# A nanobody against a helix and loop of TraF

The binder covers a helical stretch and a nearby loop on the conjugative transfer signal peptidase TraF from Succinivibrio, a surface that mixes charged and hydrophobic side chains. The binder is a nanobody (VHH) of 116 residues.

Target sequence, possibly one domain of the protein: MKTLLLTLLFLFLSATSYYLDIWFNITPSIPQGIYRLSKNENEIKNDSIILFCLNNKYAEIAKARKYISPGKCRKGLSPIGKHVIASYPDKVKINNNGIYINGKLVENTRPLPQDKEGRNLIHSELYKTLKQDEYIVASSKEDSFDSRYYGIIERKDIEGKLKEILVF

Starting nanobody: QVQLVESGGGLVQPGGRLRLSCAASGFTLPPVFVQWYRQSPGTERELVAAIYSDGSLIDYGDSVKGRFTISRDNAKTTVYLEMNSLKPEDTATYYCSAIASGTEYWGRGTQVTVSS

This is the structural model for those sequences.
Amino acid sequence: MKTLLLTLLFLFLSATSYYLDIWFNITPSIPQGIYRLSKNENEIKNDSIILFCLNNKYAEIAKARKYISPGKCRKGLSPIGKHVIASYPDKVKINNNGIYINGKLVENTRPLPQDKEGRNLIHSELYKTLKQDEYIVASSKEDSFDSRYYGIIERKDIEGKLKEILVF
Amino acid sequence: QVQLVESGGGLVQPGGRLRLSCAASGFTLPPVFVQWYRQSPGTERELVAAIYSDGSLIDYGDSVKGRFTISRDNAKTTVYLEMNSLKPEDTATYYCSAIASGTEYWGRGTQVTVSS
Repeated sequence: MKTLLLTLLFLFLSATSYYLDIWFNITPSIPQGIYRLSKNENEIKNDSIILFCLNNKYAEIAKARKYISPGKCRKGLSPIGKHVIASYPDKVKINNNGIYINGKLVENTRPLPQDKEGRNLIHSELYKTLKQDEYIVASSKEDSFDSRYYGIIERKDIEGKLKEILVF
Repeated sequence: QVQLVESGGGLVQPGGRLRLSCAASGFTLPPVFVQWYRQSPGTERELVAAIYSDGSLIDYGDSVKGRFTISRDNAKTTVYLEMNSLKPEDTATYYCSAIASGTEYWGRGTQVTVSS
């Protein structure tokens, strides 16, 4: 009786979470908590938290080196949640020193030269004004795996915005 | 099977030049990312050069910039390292590494010795 009730409750909670597009985040890149995925595409701007798939050529490096867990994305990786720090029409420069937005260096975005295994981390080299479908993601953590390495995130790879329900 | 084979190492005098080759075989799809590393006894392995399969984004270690050039052939089966103005500090075993289909492969290495 109790085991059956717990199983039914688990299935109900799982189905409800799936139906409501609820997403759990336990990574350090955004505040840990419960988020709702909003697929309303008209308002991705700076400081938005987005859920996206890494589908560019850096995905093969991330996969081989296990920087991102296996998951449902086209390249076989899990979706990633990160803050947008630049969007159209921001002018972005990325180099050895980090990420510059409109001429100002963003704190703690210097790319690391190597991972924990001593393998090189190729950083992005970029200098352009972003298009309407282009975004830069980063966090203030020195070891964040973000646009300082893999560059521009395109709108077609964004699943949606993450909206806070409960932050721990 | 899948192999990376380095060649072109040897003994050379200071100021000399060498060309290393990394030949890839047995891959279902060409490697997307190829790198050269080197290691001397008693030191940590260091990046020498890296290249994407499409020829975009070339990266060099600080100690070799301006002296070494990474390139690849049109068939994308061989990656080259042109080493000019060689110094005794360049003495090391040089390793090729490649990423293909979500897996990273390593060659056995080729020795480069720069000595009078």

The site spans K57 to R65 on the target's helix and E117 to E125 on its loop. Numbering is sequential along each chain and follows no antibody scheme. All structures, and all judgments of whether a mutation strengthens, weakens or maintains binding, are computed rather than measured.

## Round 1: Y52E

The predicted verdict on Y52E is reduced binding. In the starting design, this CDR2 tyrosine rests against target K57 and I61; with glutamate, the nanobody cannot be placed reliably. An acid might pair with the lysine, but that apparently does not replace the ring's packing, and the tyrosine stays.

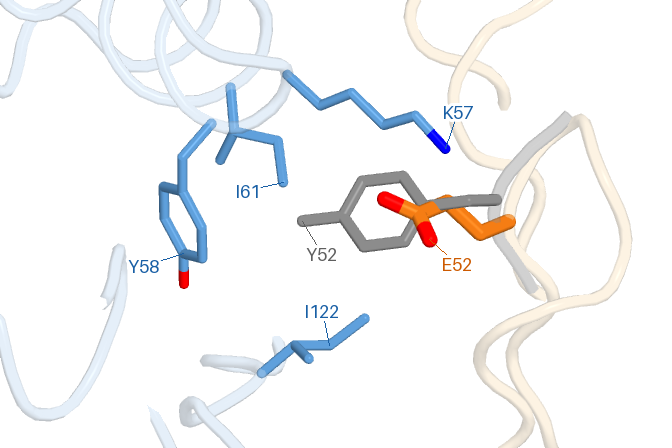
Y52E beside target K57, Y58, I61 and I122, with the old side chain gray, the new one orange and target residues blue. Each close-up shows one of several predicted models, with close polar atoms joined by dashes; a bond that most other predictions lack is treated as absent in the text.

## Round 2: I99L, G102F and T103V

Where I99L, G102F and T103V are made together in CDR3, predicted affinity falls sharply. Beforehand, binder I99 lies against target E60, I61 and A64, the G102 backbone hydrogen-bonds to target E60, and T103 grazes target A64. The variant has no dependable pose and is dropped. Crowding against the helix is plausible, but no single mutation can be blamed.

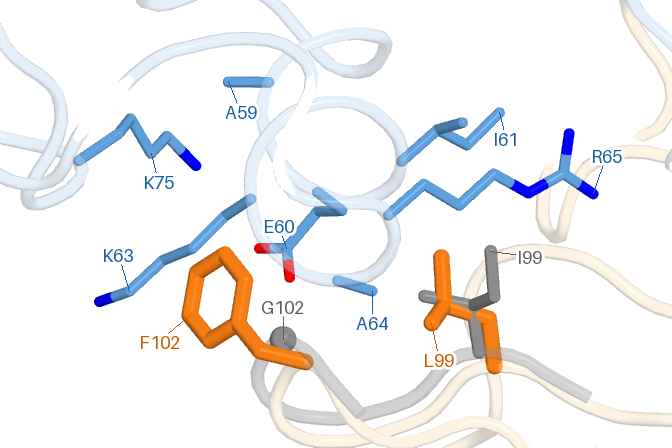
I99L and G102F near target E60, I61, K63, A64 and R65.

## Round 3: I58T

Computationally, the binder carrying I58T binds comparably to the running best. Neither side chain at this CDR2 position keeps a lasting contact with the target. Binder Y52 gains packing against target I122 without evident benefit, so the starting design stands.

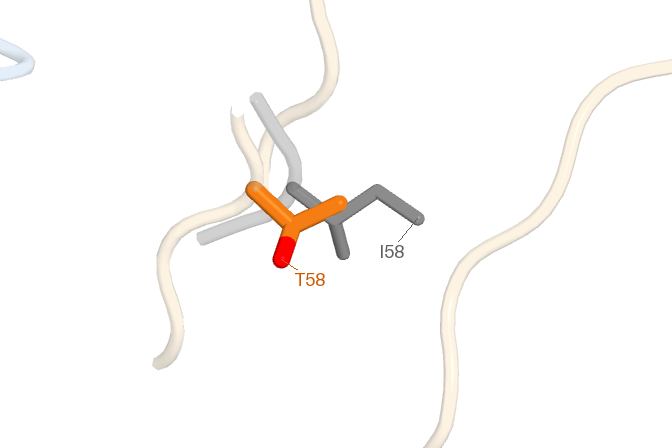
I58T, with no target residue close enough to be drawn.

## Round 4: F33Y, S53T and I58T

With F33Y, S53T and I58T, interaction with the target is predicted to be favoured, and all three enter the running best. In CDR1, Y33 keeps the phenylalanine's packing against target I61 and I122 and adds a hydrogen bond to target N120. Binder Y52 again reaches target I122.

CDR2 positions 53 and 58 make no persistent target contact before or after. The new hydroxyl is a possible explanation, though this round does not separate the mutations.

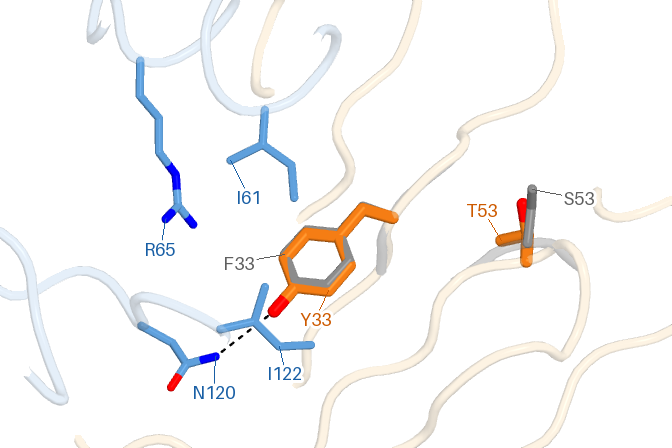
F33Y and S53T, shown with target I61, R65, N120 and I122.

## Round 5: V32I

Under V32I, the modelled interface becomes neither stronger nor weaker. This CDR1 valine touches target E60, and the larger isoleucine also reaches target I61. The extra contact brings no clear gain, and valine remains.

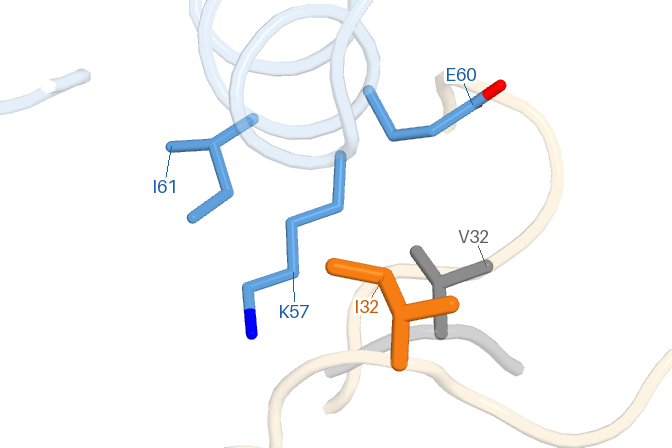
V32I beside target K57, E60 and I61.

## Round 6: Y52D, T103M and E104Q

The computed verdict on Y52D, T103M and E104Q is greatly reduced binding. The mutations remove the CDR2 ring that covers target K57, I61 and I122, enlarge a CDR3 residue that skims target A64, and neutralize the CDR3 glutamate that forms salt bridges with target R65 and R119. No reliable pose emerges, and the set is discarded. Lost packing and lost charge pairing may both contribute.

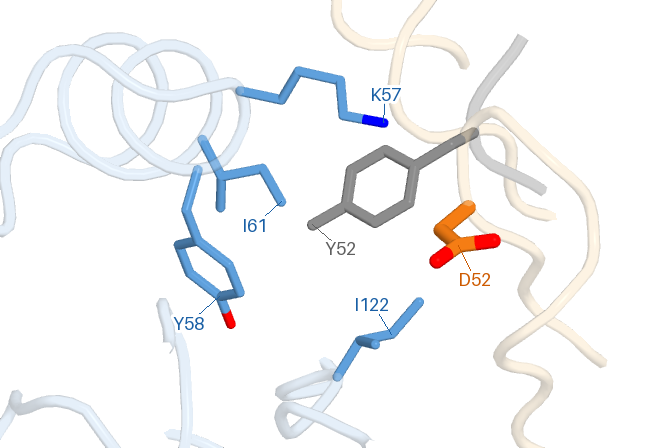
Y52D with target K57, Y58, I61 and I122.

## Round 7: Y33E

Where Y33E is made, expected affinity drops steeply. The binder trades the tyrosine's contacts with target I61, I122 and N120 for packing and a salt bridge with target R65, and its pose shifts.

Binder Y52 and D59 now hydrogen-bond to target N120, and binder I99 meets target R119. However, binder Y37 loses its bond to the target N120 backbone, while binder Y52 and D54 let go of target K57. The new polar contacts seem a poor substitute for a ring spanning helix and loop, and Y33 is retained.

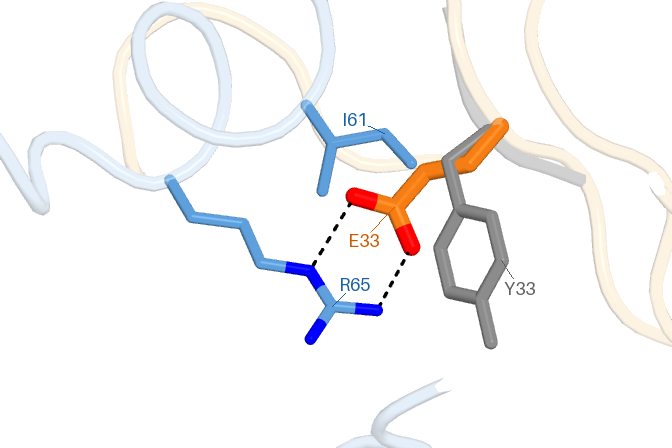
Y33E near target I61 and R65, with the old binder laid onto the new pose.

## Round 8: L57R

In the calculations, the binder carrying L57R binds more favourably than the running best and replaces it. Leucine at this CDR2 position contacts only target I122. Arginine keeps that contact, extends to target E125 and hydrogen-bonds to the backbone of target H123. Its long stem probably does the leucine's job while its polar tip engages more of the loop.

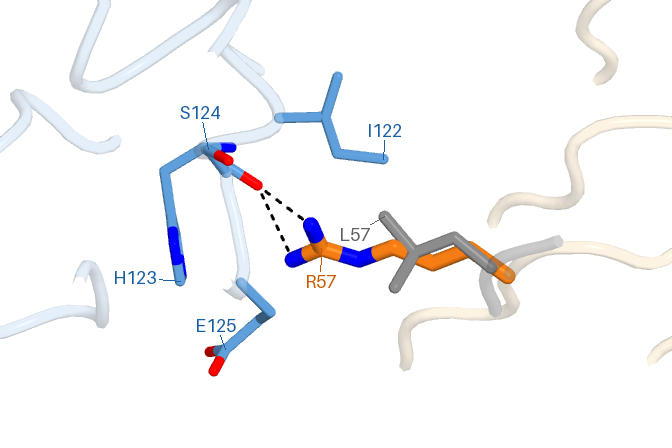
L57R alongside target I122, H123, S124 and E125.

## Round 9: Y52N

With Y52N, interaction with the target is predicted to be strongly disfavoured. The tyrosine lies across target K57, I61 and I122, whereas the asparagine variant finds no convincing placement and is set aside. As with glutamate, a smaller polar side chain probably cannot cover this surface, so negative charge alone is unlikely to explain the earlier loss.

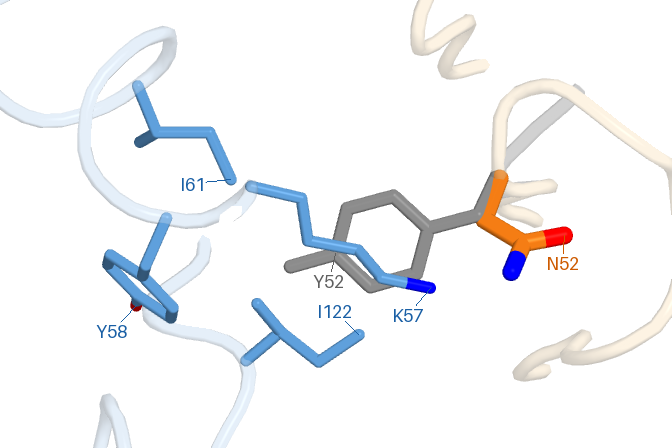
Y52N laid onto the earlier design's pose, with target K57, Y58, I61 and I122.

## Round 10: Y52F

Under Y52F, the predicted interface becomes stronger, and the mutation joins the running best. Phenylalanine keeps the packing against target K57, I61 and I122 and adds target Y58. Elsewhere, binder Y33 gains contact with target L121 and a hydrogen bond to the target I122 backbone, while binder Q35 bonds to the target N120 backbone. Removing the hydroxyl may let the ring settle more closely into a nonpolar patch, helping other residues meet the loop.

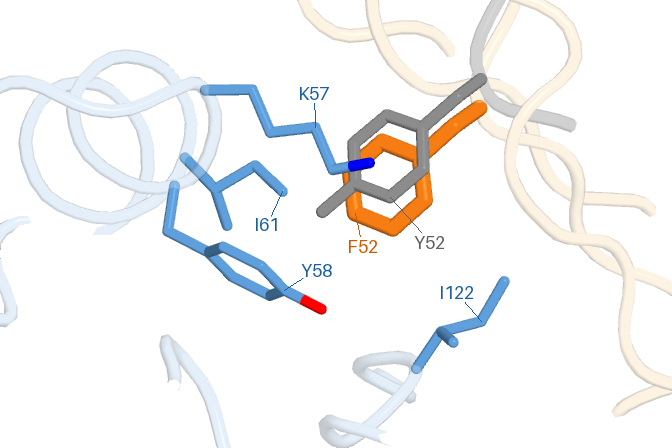
Y52F among target K57, Y58, I61 and I122.

## Round 11: Y33F, F52L and I99F

The predicted verdict on Y33F, F52L and I99F is much weaker binding. The binder loses the hydroxyl that bonds to target N120 and I122, and the ring that meets target K57, Y58, I61 and I122. It also gains bulk where I99 now sits against target I61, A64 and R65. The pose is too uncertain for contacts to explain the loss, and none of these mutations is kept.

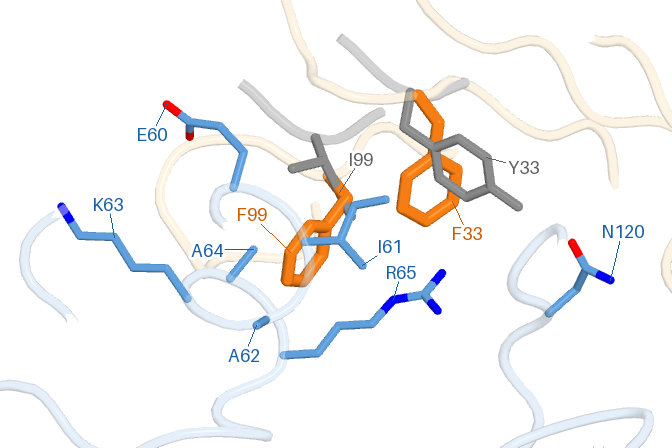
Y33F and I99F laid onto the earlier design's pose, near target E60 through R65 and N120.

## Round 12: S101H

Where S101H is made, predicted affinity is preserved. Serine and histidine alike only brush target E60, suggesting that this CDR3 side chain is peripheral. The running best keeps serine.

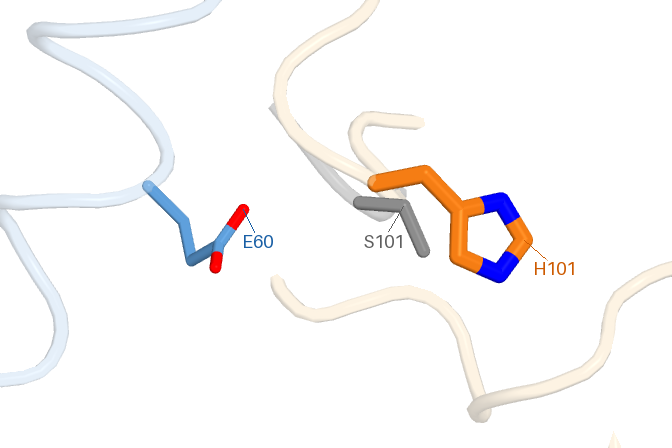
S101H beside target E60.

## Round 13: Y33F

Computationally, the binder carrying Y33F alone binds less well than the running best. The ring still meets target I61 and I122, but its hydrogen bonds and its contact with target L121 disappear. Binder Q35 also loses its bond to the target N120 backbone, and binder E104 its salt bridge with target R119. This reversal isolates the hydroxyl, which appears to help hold the target loop, and Y33 stays.

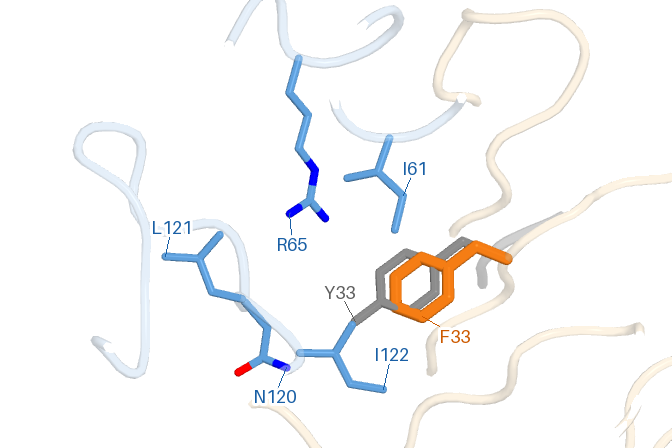
Y33F with target I61, R65, N120, L121 and I122.

## Round 14: Y33V

With Y33V, interaction with the target is expected to be heavily disfavoured. Of the tyrosine's partners, valine retains only target I61. Binder Q35, A50 and F52 also lose contacts with target N120, I122 and Y58, respectively. The loss exceeds that with phenylalanine, suggesting that the ring matters as well as the hydroxyl. The running best is unchanged.

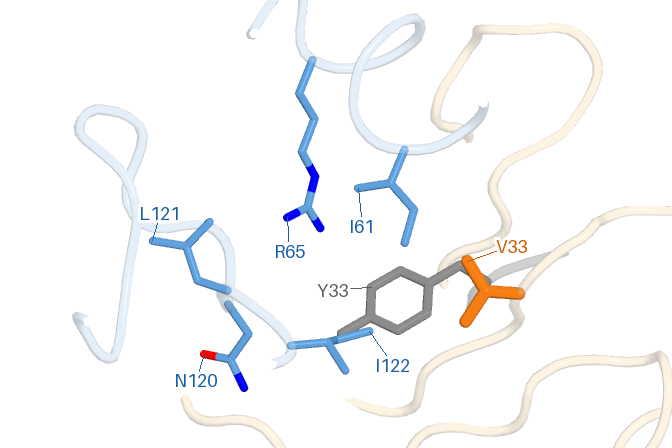
Y33V with target I61, R65, N120, L121 and I122.

## Round 15: E104Q

Under E104Q, the modelled interface becomes weaker. Glutamate forms salt bridges with target R65 and R119, whereas glutamine only skims them and target A64. The binder's S101 backbone gains a bond to target E60, but the loop contacts that binder Y33 and Q35 acquired with Y52F are lost. Since the two side chains are similar in size, charge is the likely difference, and glutamate is retained.

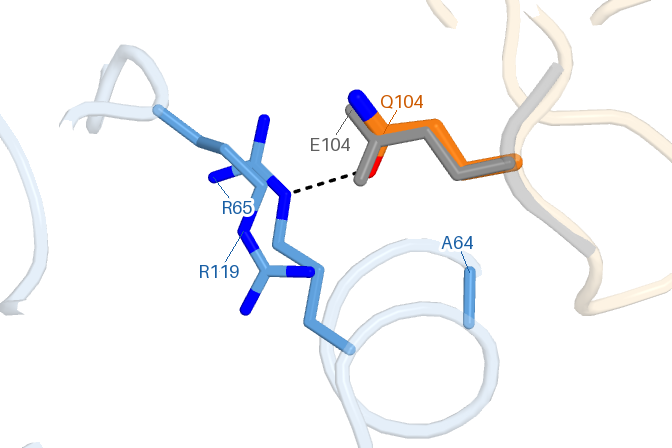
E104Q near target A64, R65 and R119.

## Round 16: G102V

The computed verdict on G102V is sharply reduced binding. In the running best, the backbone of this CDR3 glycine hydrogen-bonds to target E60 and to the backbone of target A64. Valine exchanges those bonds for packing against target K63, and binder Y33 loses touch with target L121. A side chain here probably keeps the backbone from approaching the helix, and glycine stays.

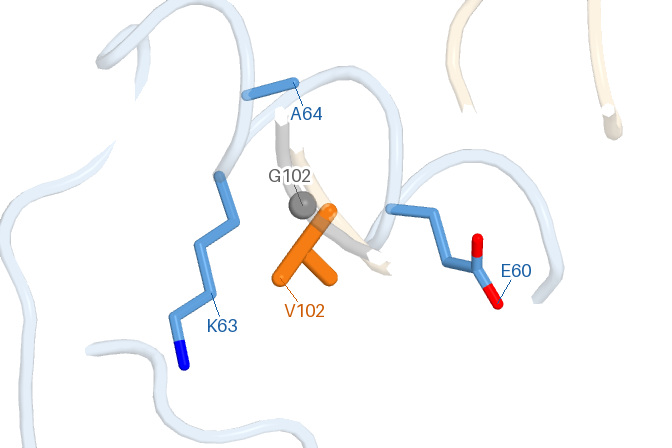
G102V beside target E60, K63 and A64.

## The design with F33Y, Y52F, S53T, L57R and I58T

The overall best is the design from round 10. It is predicted to bind far better than the starting nanobody, and its interface is modelled with confidence.

Final sequence: QVQLVESGGGLVQPGGRLRLSCAASGFTLPPVYVQWYRQSPGTERELVAAIFTDGSRTDYGDSVKGRFTISRDNAKTTVYLEMNSLKPEDTATYYCSAIASGTEYWGRGTQVTVSS

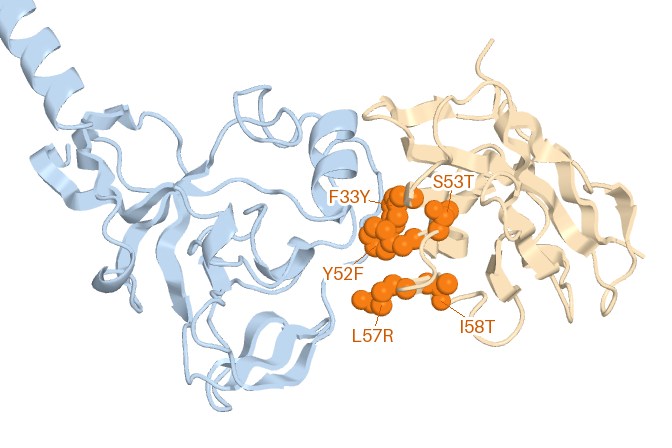
The whole final complex, with the target pale blue, the binder pale orange and side chains that differ from the start as orange spheres.

## What this target wants

The predictions favour aromatic rings over target I61 and I122, where helix and loop meet. Binder position 33 does best with tyrosine, which can hydrogen-bond to the loop, and position 52 with phenylalanine. They also favour arginine at binder position 57 to reach along the loop, glutamate at 104 to pair with target R65 and R119, and glycine at 102 to lie against the helix.

Other modelled contacts are not tested individually: binder Q35, Y37 and R45 bond to the target loop's backbone, D54 and S56 hold target K57, and I99 rests on the helix. The single mutations tried at binder positions 32, 58 and 101 make little difference.

The predictions argue against replacing either ring with a smaller or acidic side chain, neutralizing binder E104, or adding bulk at binder G102.